Student: The target is a protein adenylyltransferase: MSRDIAQVVREKREEILRISASHGAHNGRVFGSVARGEAGPDSDVDFLVDMGPEHSPWFPGGLLMDLQDLLGCQVDILTEDALHWYIRDRVLEEAVPL

The starting binder is a nanobody: QVQLVETGGGLVQPGGSLRLSCTASGFTISDYYMHWVRQAPGKGLEWLSSIGRNHKYKSYADSVKGRFTISRDNAKNTLYLQMNSLQPDDTAVYFCARNGLYPDGEYDYYWGQGTQVTVSS

Computed backbone of the complex, before any changes:
């Protein structure tokens, strides 16, 4: 029985944003297979965030762990400055606001 | 009293491997997120890897993905970092850390004294 990770992300949107803010992140967006509607049962969820002025010095480790606990799947987190220049425009265009 | 003690650092040639250990006391390691970070000479802290409270979630920085593996042994209350294919720019002091639990939205981390890793031919 397949789990629809895109649906889980939508259902938990408010919690994702609250947890992100508690780590100093804002402007949360989804990209990758979830954003393209191509996610399968084993897909990661890829988030793009902006860092706030106050965040844990061990960012993004704590945020990753909190979101993986919440969503029950592997999560990756990137910032715009971490995007490789070759894919940057495509990721920013496909990214969907939470 | 929460305490974390890192061991296992040393001098290694490029391409070599090391396994770092972080022995915890004053808390049960499986109840917390655990992290590895490093600080190269003259640089800020760099997050490397984290492991969740359940054993199936691990995360890595892109710079170490595929080369480093985080793990833990709950019976020994010890966190590990297996480091393979080491390069000179992996030279740093390596720290393990535990997240804090304060409810005000800030996370105070507990961390050890660090262990020096030097990669040089």
């Amino acid at each position: 029985m397949s789990r629809d990770i895109a649906q889980v992300v939508r259902e938990k949107r408010e919690e994702i944003l609250r947890i992100s803010a508690s780590h100093g992140a804002h402007n949360g967006r989804v990209f990758g297979s979830v954003a393209r509607g191509e996610a399968g049962p084993d897909s990661d969820v890829d988030f793009l965030v902006d860092m706030g002025p106050e965040h844990s010095p061990w960012f993004p480790g704590g945020l990753l762990m909190d979101l993986q606990d919440l969503l029950g799947c592997q999560v990756d987190i990137l910032t715009e400055d971490a995007l490789h220049w070759y894919i940057r425009d495509r990721v920013l265009e496909e990214a969907v606001p939470l | 009293q929460v305490q974390l003690v890192e061991t296992g650092g040393g001098l290694v040639q490029p391409g070599g491997s090391l396994r770092l250990s972080c022995t915890a006391s004053g808390f049960t390691i499986s109840d917390y997120y655990m992290h590895w970070v490093r600080q190269a000479p003259g640089k800020g802290l760099e997050w490397l890897s984290s492991i969740g409270r359940n054993h199936k979630y691990k995360s890595y920085a892109d710079s170490v993905k595929g080369r480093f593996t985080i793990s833990r042994d709950n019976a020994k209350n010890t966190l590990y970092l297996q480091m393979n294919s080491l390069q000179p720019d992996d030279t740093a002091v390596y720290f393990c850390a535990r997240n804090g639990l304060y409810p005000d939205g800030e996370y105070d981390y507990y961390w050890g004294q660090g262990t020096q890793v030097t990669v040089s031919s």

How does it sit?

Tutor: Every structure and outcome here is computed, with nothing measured experimentally. Numbering runs sequentially along each chain. The binder's Val37, Ala97, Tyr109 and Trp111 surround target Trp58. Its His35, Trp47 and Ser50 lie against the target helix starting at Pro60, and its Tyr33 hydrogen-bonds to that helix's Asp66 and Asp69. CDR2 reaches on to the target loop around Cys73.

Student: The first round pairs G52N in CDR2 with N99D in CDR3. Gly52 grazes target Met65, and Asn99 has no steady partner. Does the variant gain or lose affinity?

Tutor: It gains greatly in predicted affinity and becomes the working design. Asn52 hydrogen-bonds to target Asp69, while Asp99 rests against target Trp58 and hydrogen-bonds to it. Either new bond could contribute.

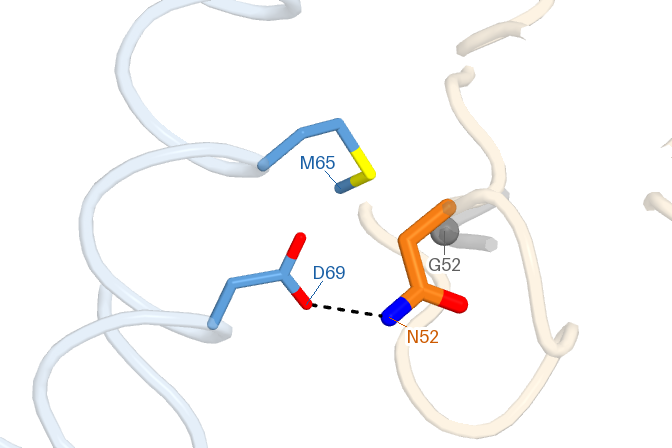
G52N beside target Met65 and Asp69, with the old residue gray, the new orange and the target blue. Each close-up shows one of several predicted models, with close polar atoms joined by dashes; the discussion ignores those that don't recur across predictions.

Student: Leu101 in CDR3 makes no lasting contact. Would you expect L101S to loosen the hold?

Tutor: No, the predicted hold tightens, and the replacement is kept. Ser101 only brushes target Asp66, but a small polar residue may suit that acidic neighbor better.

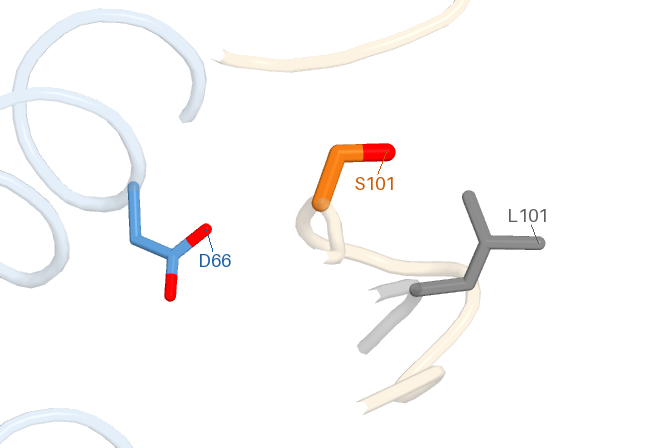
L101S near target Asp66, with the old binder laid onto the new pose.

Student: Asn52 bonds to target Asp69, and Ala97 touches target Trp58. Is N52H with A97S an upgrade or a downgrade?

Tutor: A large predicted downgrade. Ser97 still touches Trp58, but His52 leans on target Met65 and Asp69 without the hydrogen bond, and binder Tyr33 loses its own bond to Asp69. The bulkier ring may disturb both, though the replacements are not separated.

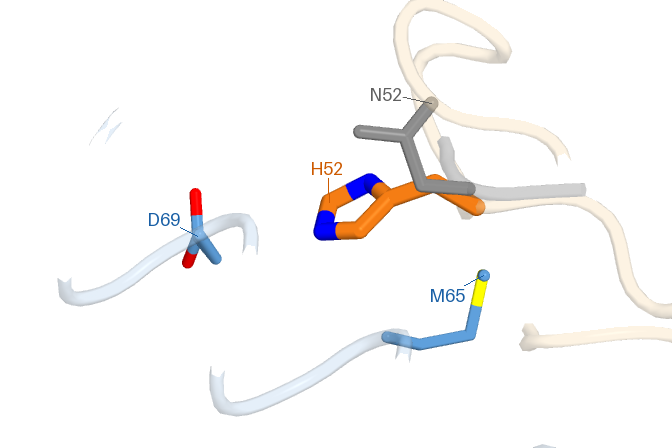
N52H beside target Met65 and Asp69.

Student: Tyr33 in CDR1 covers target Met65 and Asp66, bonding to Asp66 and Asp69. How does Y33N affect affinity?

Tutor: Predicted affinity decreases. Asn33 keeps Met65 and the Asp66 bond, but neither it nor binder Asn52 bonds to Asp69. Asparagine probably lacks the reach, and a new salt bridge from binder Arg53 to Asp66 does not compensate.

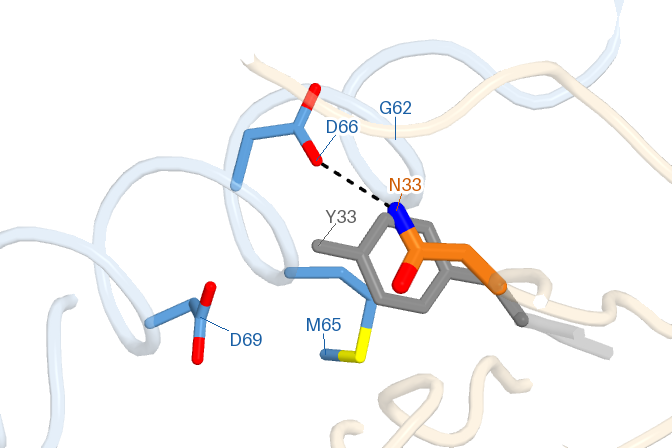
Y33N among target Gly62, Met65, Asp66 and Asp69.

Student: Lys58 in CDR2 bonds through its backbone to target Gln74. Does K58D damage the interface?

Tutor: Yes, binding is expected to suffer. The backbone bond survives, so the contacts don't explain it. Added negative charge may be unwelcome against this acidic target.

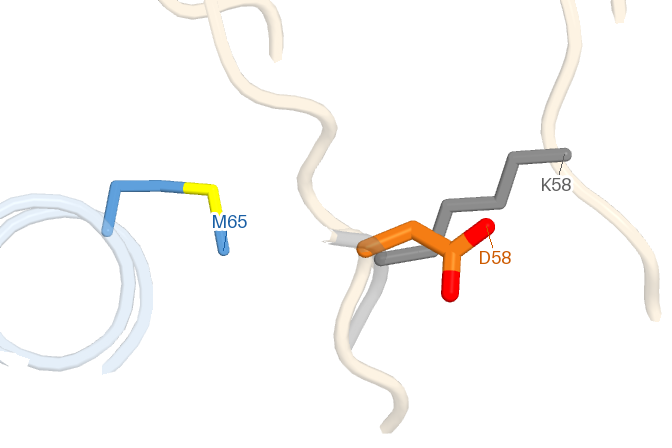
K58D with target Met65.

Student: Tyr102 in CDR3 skims target Arg18, Ile19 and Asp66. Is Y102N an upgrade?

Tutor: No, it's a predicted sideways move, so tyrosine stays. Asn102 has no steady contact, suggesting those glancing touches add little in this design.

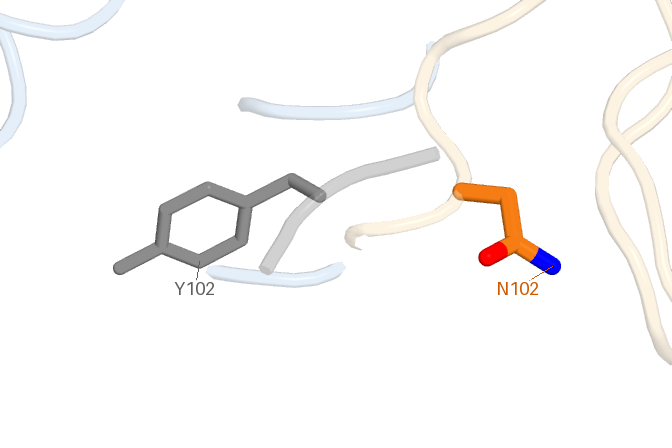
Y102N, with the old binder laid onto the new pose and no target residue close enough to draw.

Student: Lys58 bonds to target Gln74, and Asp99 to target Trp58. Does K58S with D99F gain or lose affinity?

Tutor: It loses heavily in the prediction, and no reliable pose emerges. Phenylalanine cannot make aspartate's hydrogen bond, but either replacement could be responsible.

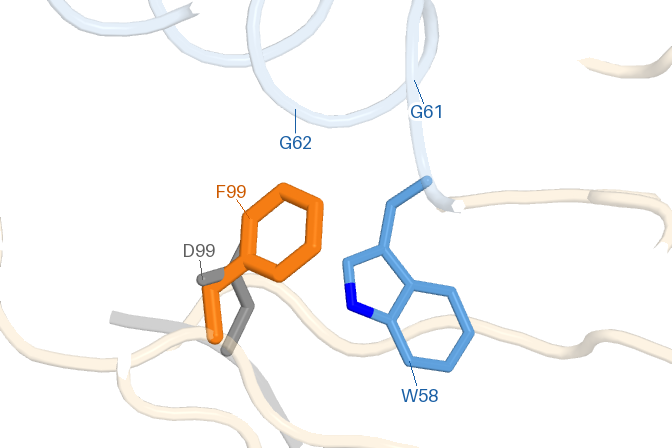
D99F near target Trp58, Gly61 and Gly62.

Student: Asp99 and Tyr109, both in CDR3, lie against target Trp58. Would D99N with Y109L loosen the hold?

Tutor: Yes, the modelled hold loosens. Leu109 still meets Trp58, but Asn99 hardly does, and the binder's His35 bond and Ala97 contact with it disappear. The pocket around the tryptophan seems to slacken.

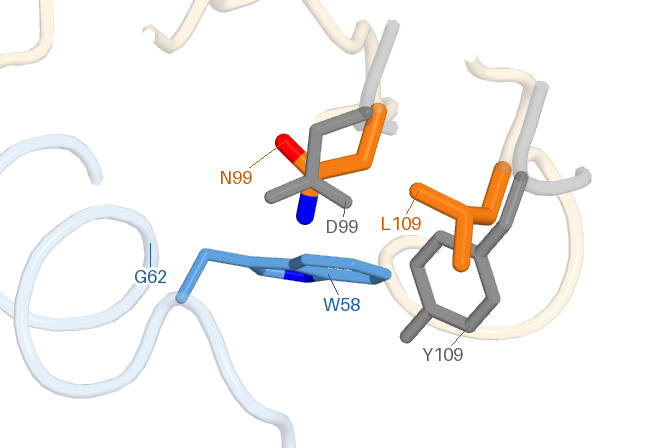
D99N and Y109L near target Trp58 and Gly62.

Student: In CDR3, Arg98 grazes target Trp58 and Pro103 has no steady partner. Is R98G with P103Y an upgrade or a downgrade?

Tutor: A predicted upgrade, and both join the working design. Tyr103 lies on target Glu15 and Ile19, hydrogen-bonding to Glu15, and binder Tyr102 settles against target Arg18. Gly98 makes no steady contact. Engaging this second helix plausibly outweighs losing binder His35's bond to Trp58 and binder Arg53's salt bridge to target Asp69, though neither replacement can be credited alone.

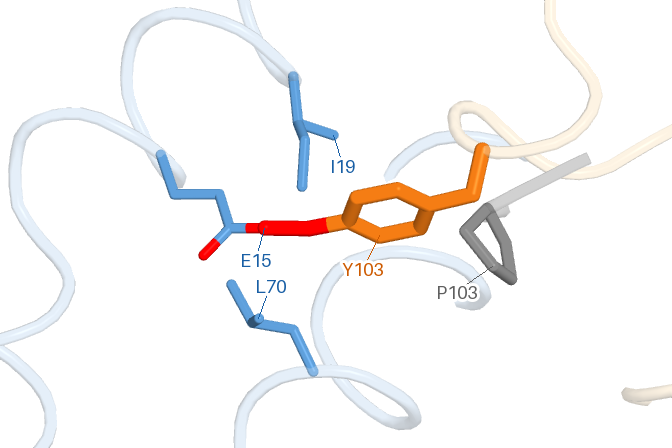
P103Y beside target Glu15, Ile19 and Leu70.

Student: His35 in CDR1 touches target Trp58 and Gly61. Tyr102 now covers target Arg18, Ile19 and Ser22, with a backbone bond to Asp66. What does H35M with Y102I do to affinity?

Tutor: Predicted affinity falls sharply, with no trustworthy pose. Removing both rings may spoil the fit at separate patches.

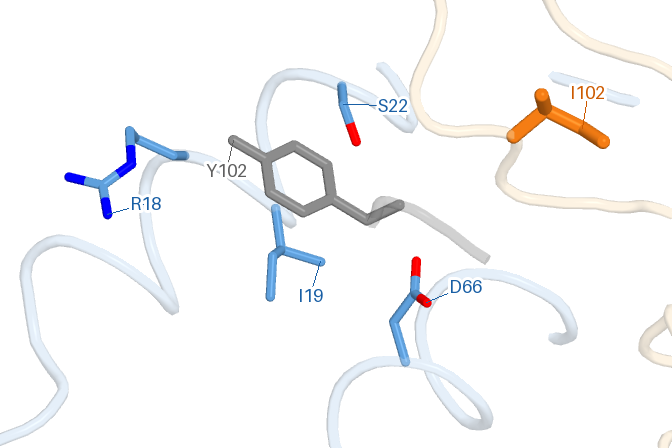
Y102I laid onto the earlier pose, near target Arg18, Ile19, Ser22 and Asp66.

Student: Tyr57 in CDR2 rests on target Gln68, Gly72 and Cys73, bonding to the backbone of the latter pair. Does Y57L damage the interface?

Tutor: Yes, predicted binding suffers. Leu57 retains only Gln68, presumably because it lacks the length and hydroxyl to engage the loop.

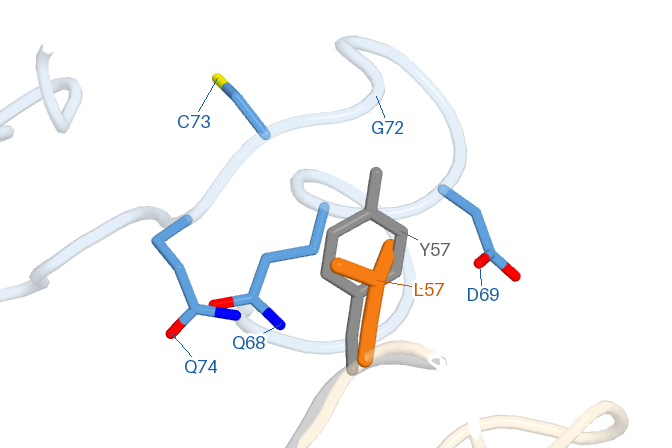
Y57L beside target Gln68, Gly72 and Cys73.

Student: Tyr33 bonds to target Asp66 and Asp69, and Asp99 to target Trp58. Is Y33N with D99F an upgrade?

Tutor: No, it's a predicted downgrade. Asn33 touches target Met65 and Phe99 touches Trp58, but their hydrogen bonds are gone. Packing alone appears a poor substitute.

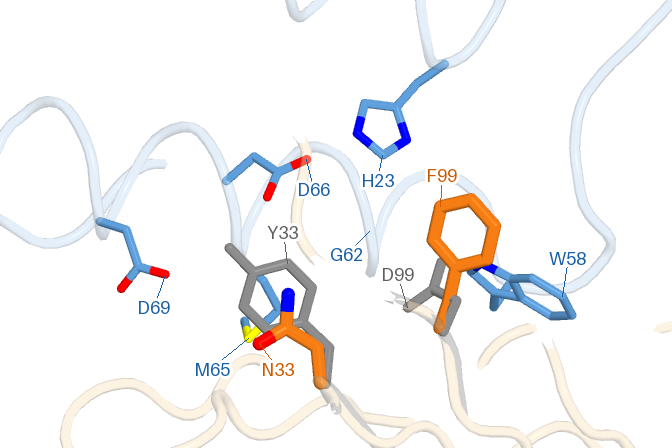
Y33N and D99F among target Trp58, Met65, Asp66 and Asp69.

Student: Ser101 brushes target Asp66, and Tyr109 flanks target Trp58. Does S101P with Y109F gain or lose affinity?

Tutor: It loses a great deal of predicted affinity and cannot be placed with confidence. Proline may distort CDR3, or the tyrosine hydroxyl may matter.

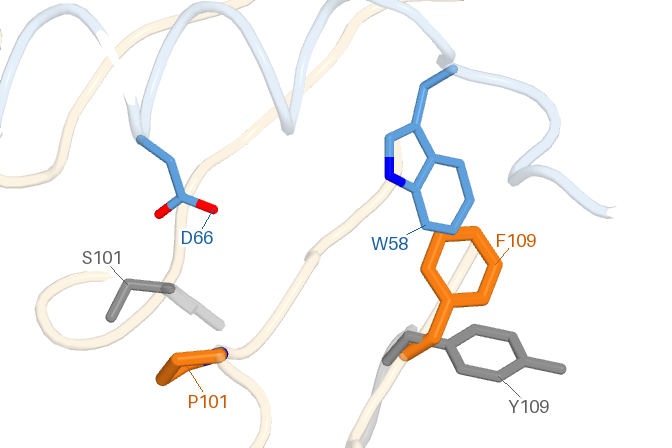
S101P and Y109F laid onto the earlier pose, near target Trp58 and Asp66.

Student: Tyr33 bridges the target's Asp66 and Asp69, while Tyr102 covers its Arg18, Ile19 and Ser22. Would Y33N with Y102P loosen the hold?

Tutor: Yes, the computed hold loosens. Asn33 misses Asp69, and Pro102 merely skims target Ser22 and His23. Binder Tyr103 stops packing against target Glu15, and binder Lys58 loses its backbone bond. The fit to both helices probably suffers.

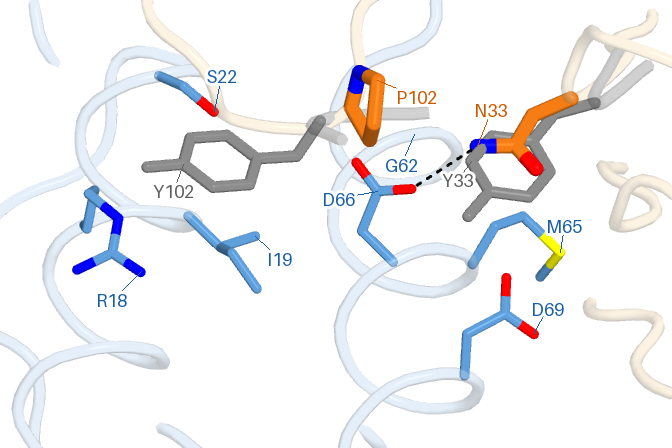
Y33N and Y102P among target Arg18, Ile19, Ser22, Asp66 and Asp69.

Student: His35 meets target Trp58 and Gly61, and Ser50 in CDR2 meets target Gly61 and Met65. Is H35Y with S50N an upgrade or a downgrade?

Tutor: A severe predicted downgrade, without a dependable pose. Glycine lets the helix approach closely, so larger side chains may not fit.

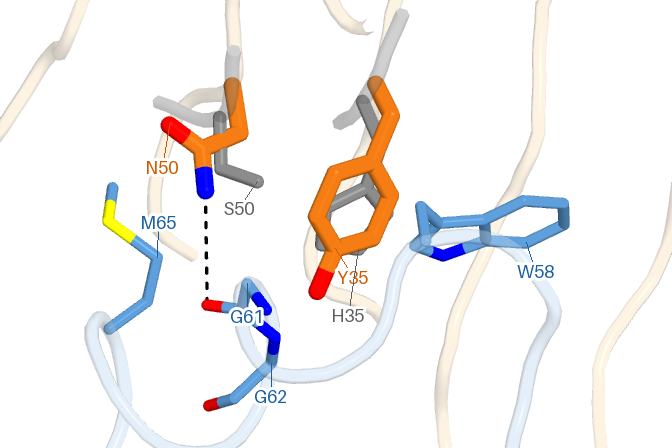
H35Y and S50N near target Trp58, Gly61 and Met65.

Student: Tyr33 bonds to target Asp66 and Asp69, and Tyr103 to target Glu15. How does Y33F with Y103L affect affinity?

Tutor: Predicted affinity decreases. Phe33 still lies on the helix, and Leu103 meets target Ile19, Asp66 and Leu70, but neither hydrogen-bonds. The missing hydroxyls probably cost more than binder Arg53 and Ser101 recover through new bonds to the aspartates.

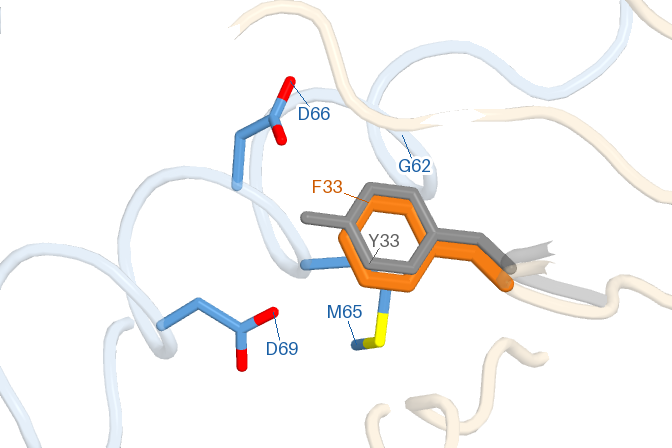
Y33F beside target Met65, Asp66 and Asp69.

Student: His35 sits against target Trp58 and Gly61, and Ile51 in CDR2 grazes target Met65. Does H35Y with I51V damage the interface?

Tutor: Yes, binding is predicted to suffer badly, and the pose is uncertain. Both H35Y variants fare this way, suggesting crowding, although neither isolates it.

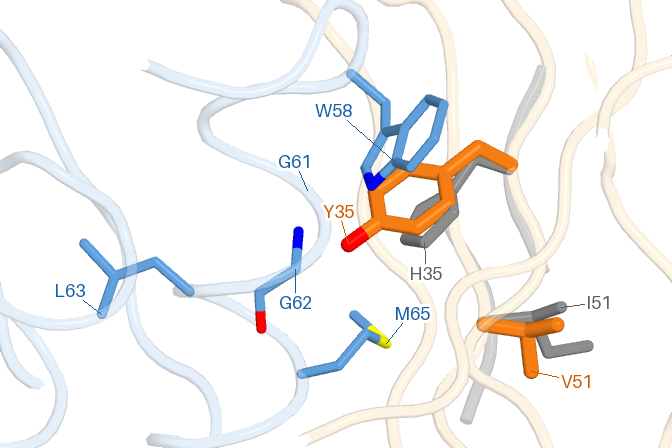
H35Y and I51V laid onto the earlier pose, near target Trp58, Gly61 and Met65.

Student: Which design comes out best?

Tutor: The one carrying G52N, R98G, N99D, L101S and P103Y, which has a confident pose and far better predicted binding than the start: QVQLVETGGGLVQPGGSLRLSCTASGFTISDYYMHWVRQAPGKGLEWLSSINRNHKYKSYADSVKGRFTISRDNAKNTLYLQMNSLQPDDTAVYFCAGDGSYYDGEYDYYWGQGTQVTVSS

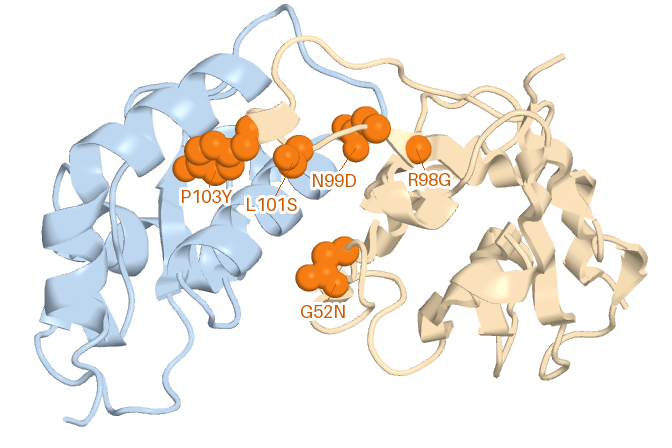
The final complex, with the target pale blue, the binder pale orange and side chains that differ from the start as orange spheres.

Student: What does this target want from a binder?

Tutor: The predictions favor enclosing target Trp58 with the binder's Val37, Trp47, Ala97, Tyr109 and Trp111, with Asp99 accepting a hydrogen bond. They favor donors long enough to reach the target's acids: binder Tyr33 for Asp66 and Asp69, Asn52 for Asp69, and Tyr103 for Glu15. Binder Tyr57 holds the target loop, Tyr102 covers target Arg18 and Ile19, and serine suits binder position 101 better than leucine.

On the binder, they discourage shortening Tyr33 or Tyr57 and putting aspartate at 58. Less certainly, since those replacements come in pairs, they also discourage extra bulk at 35, 50 or 52, losing Asp99, and proline at 101 or 102.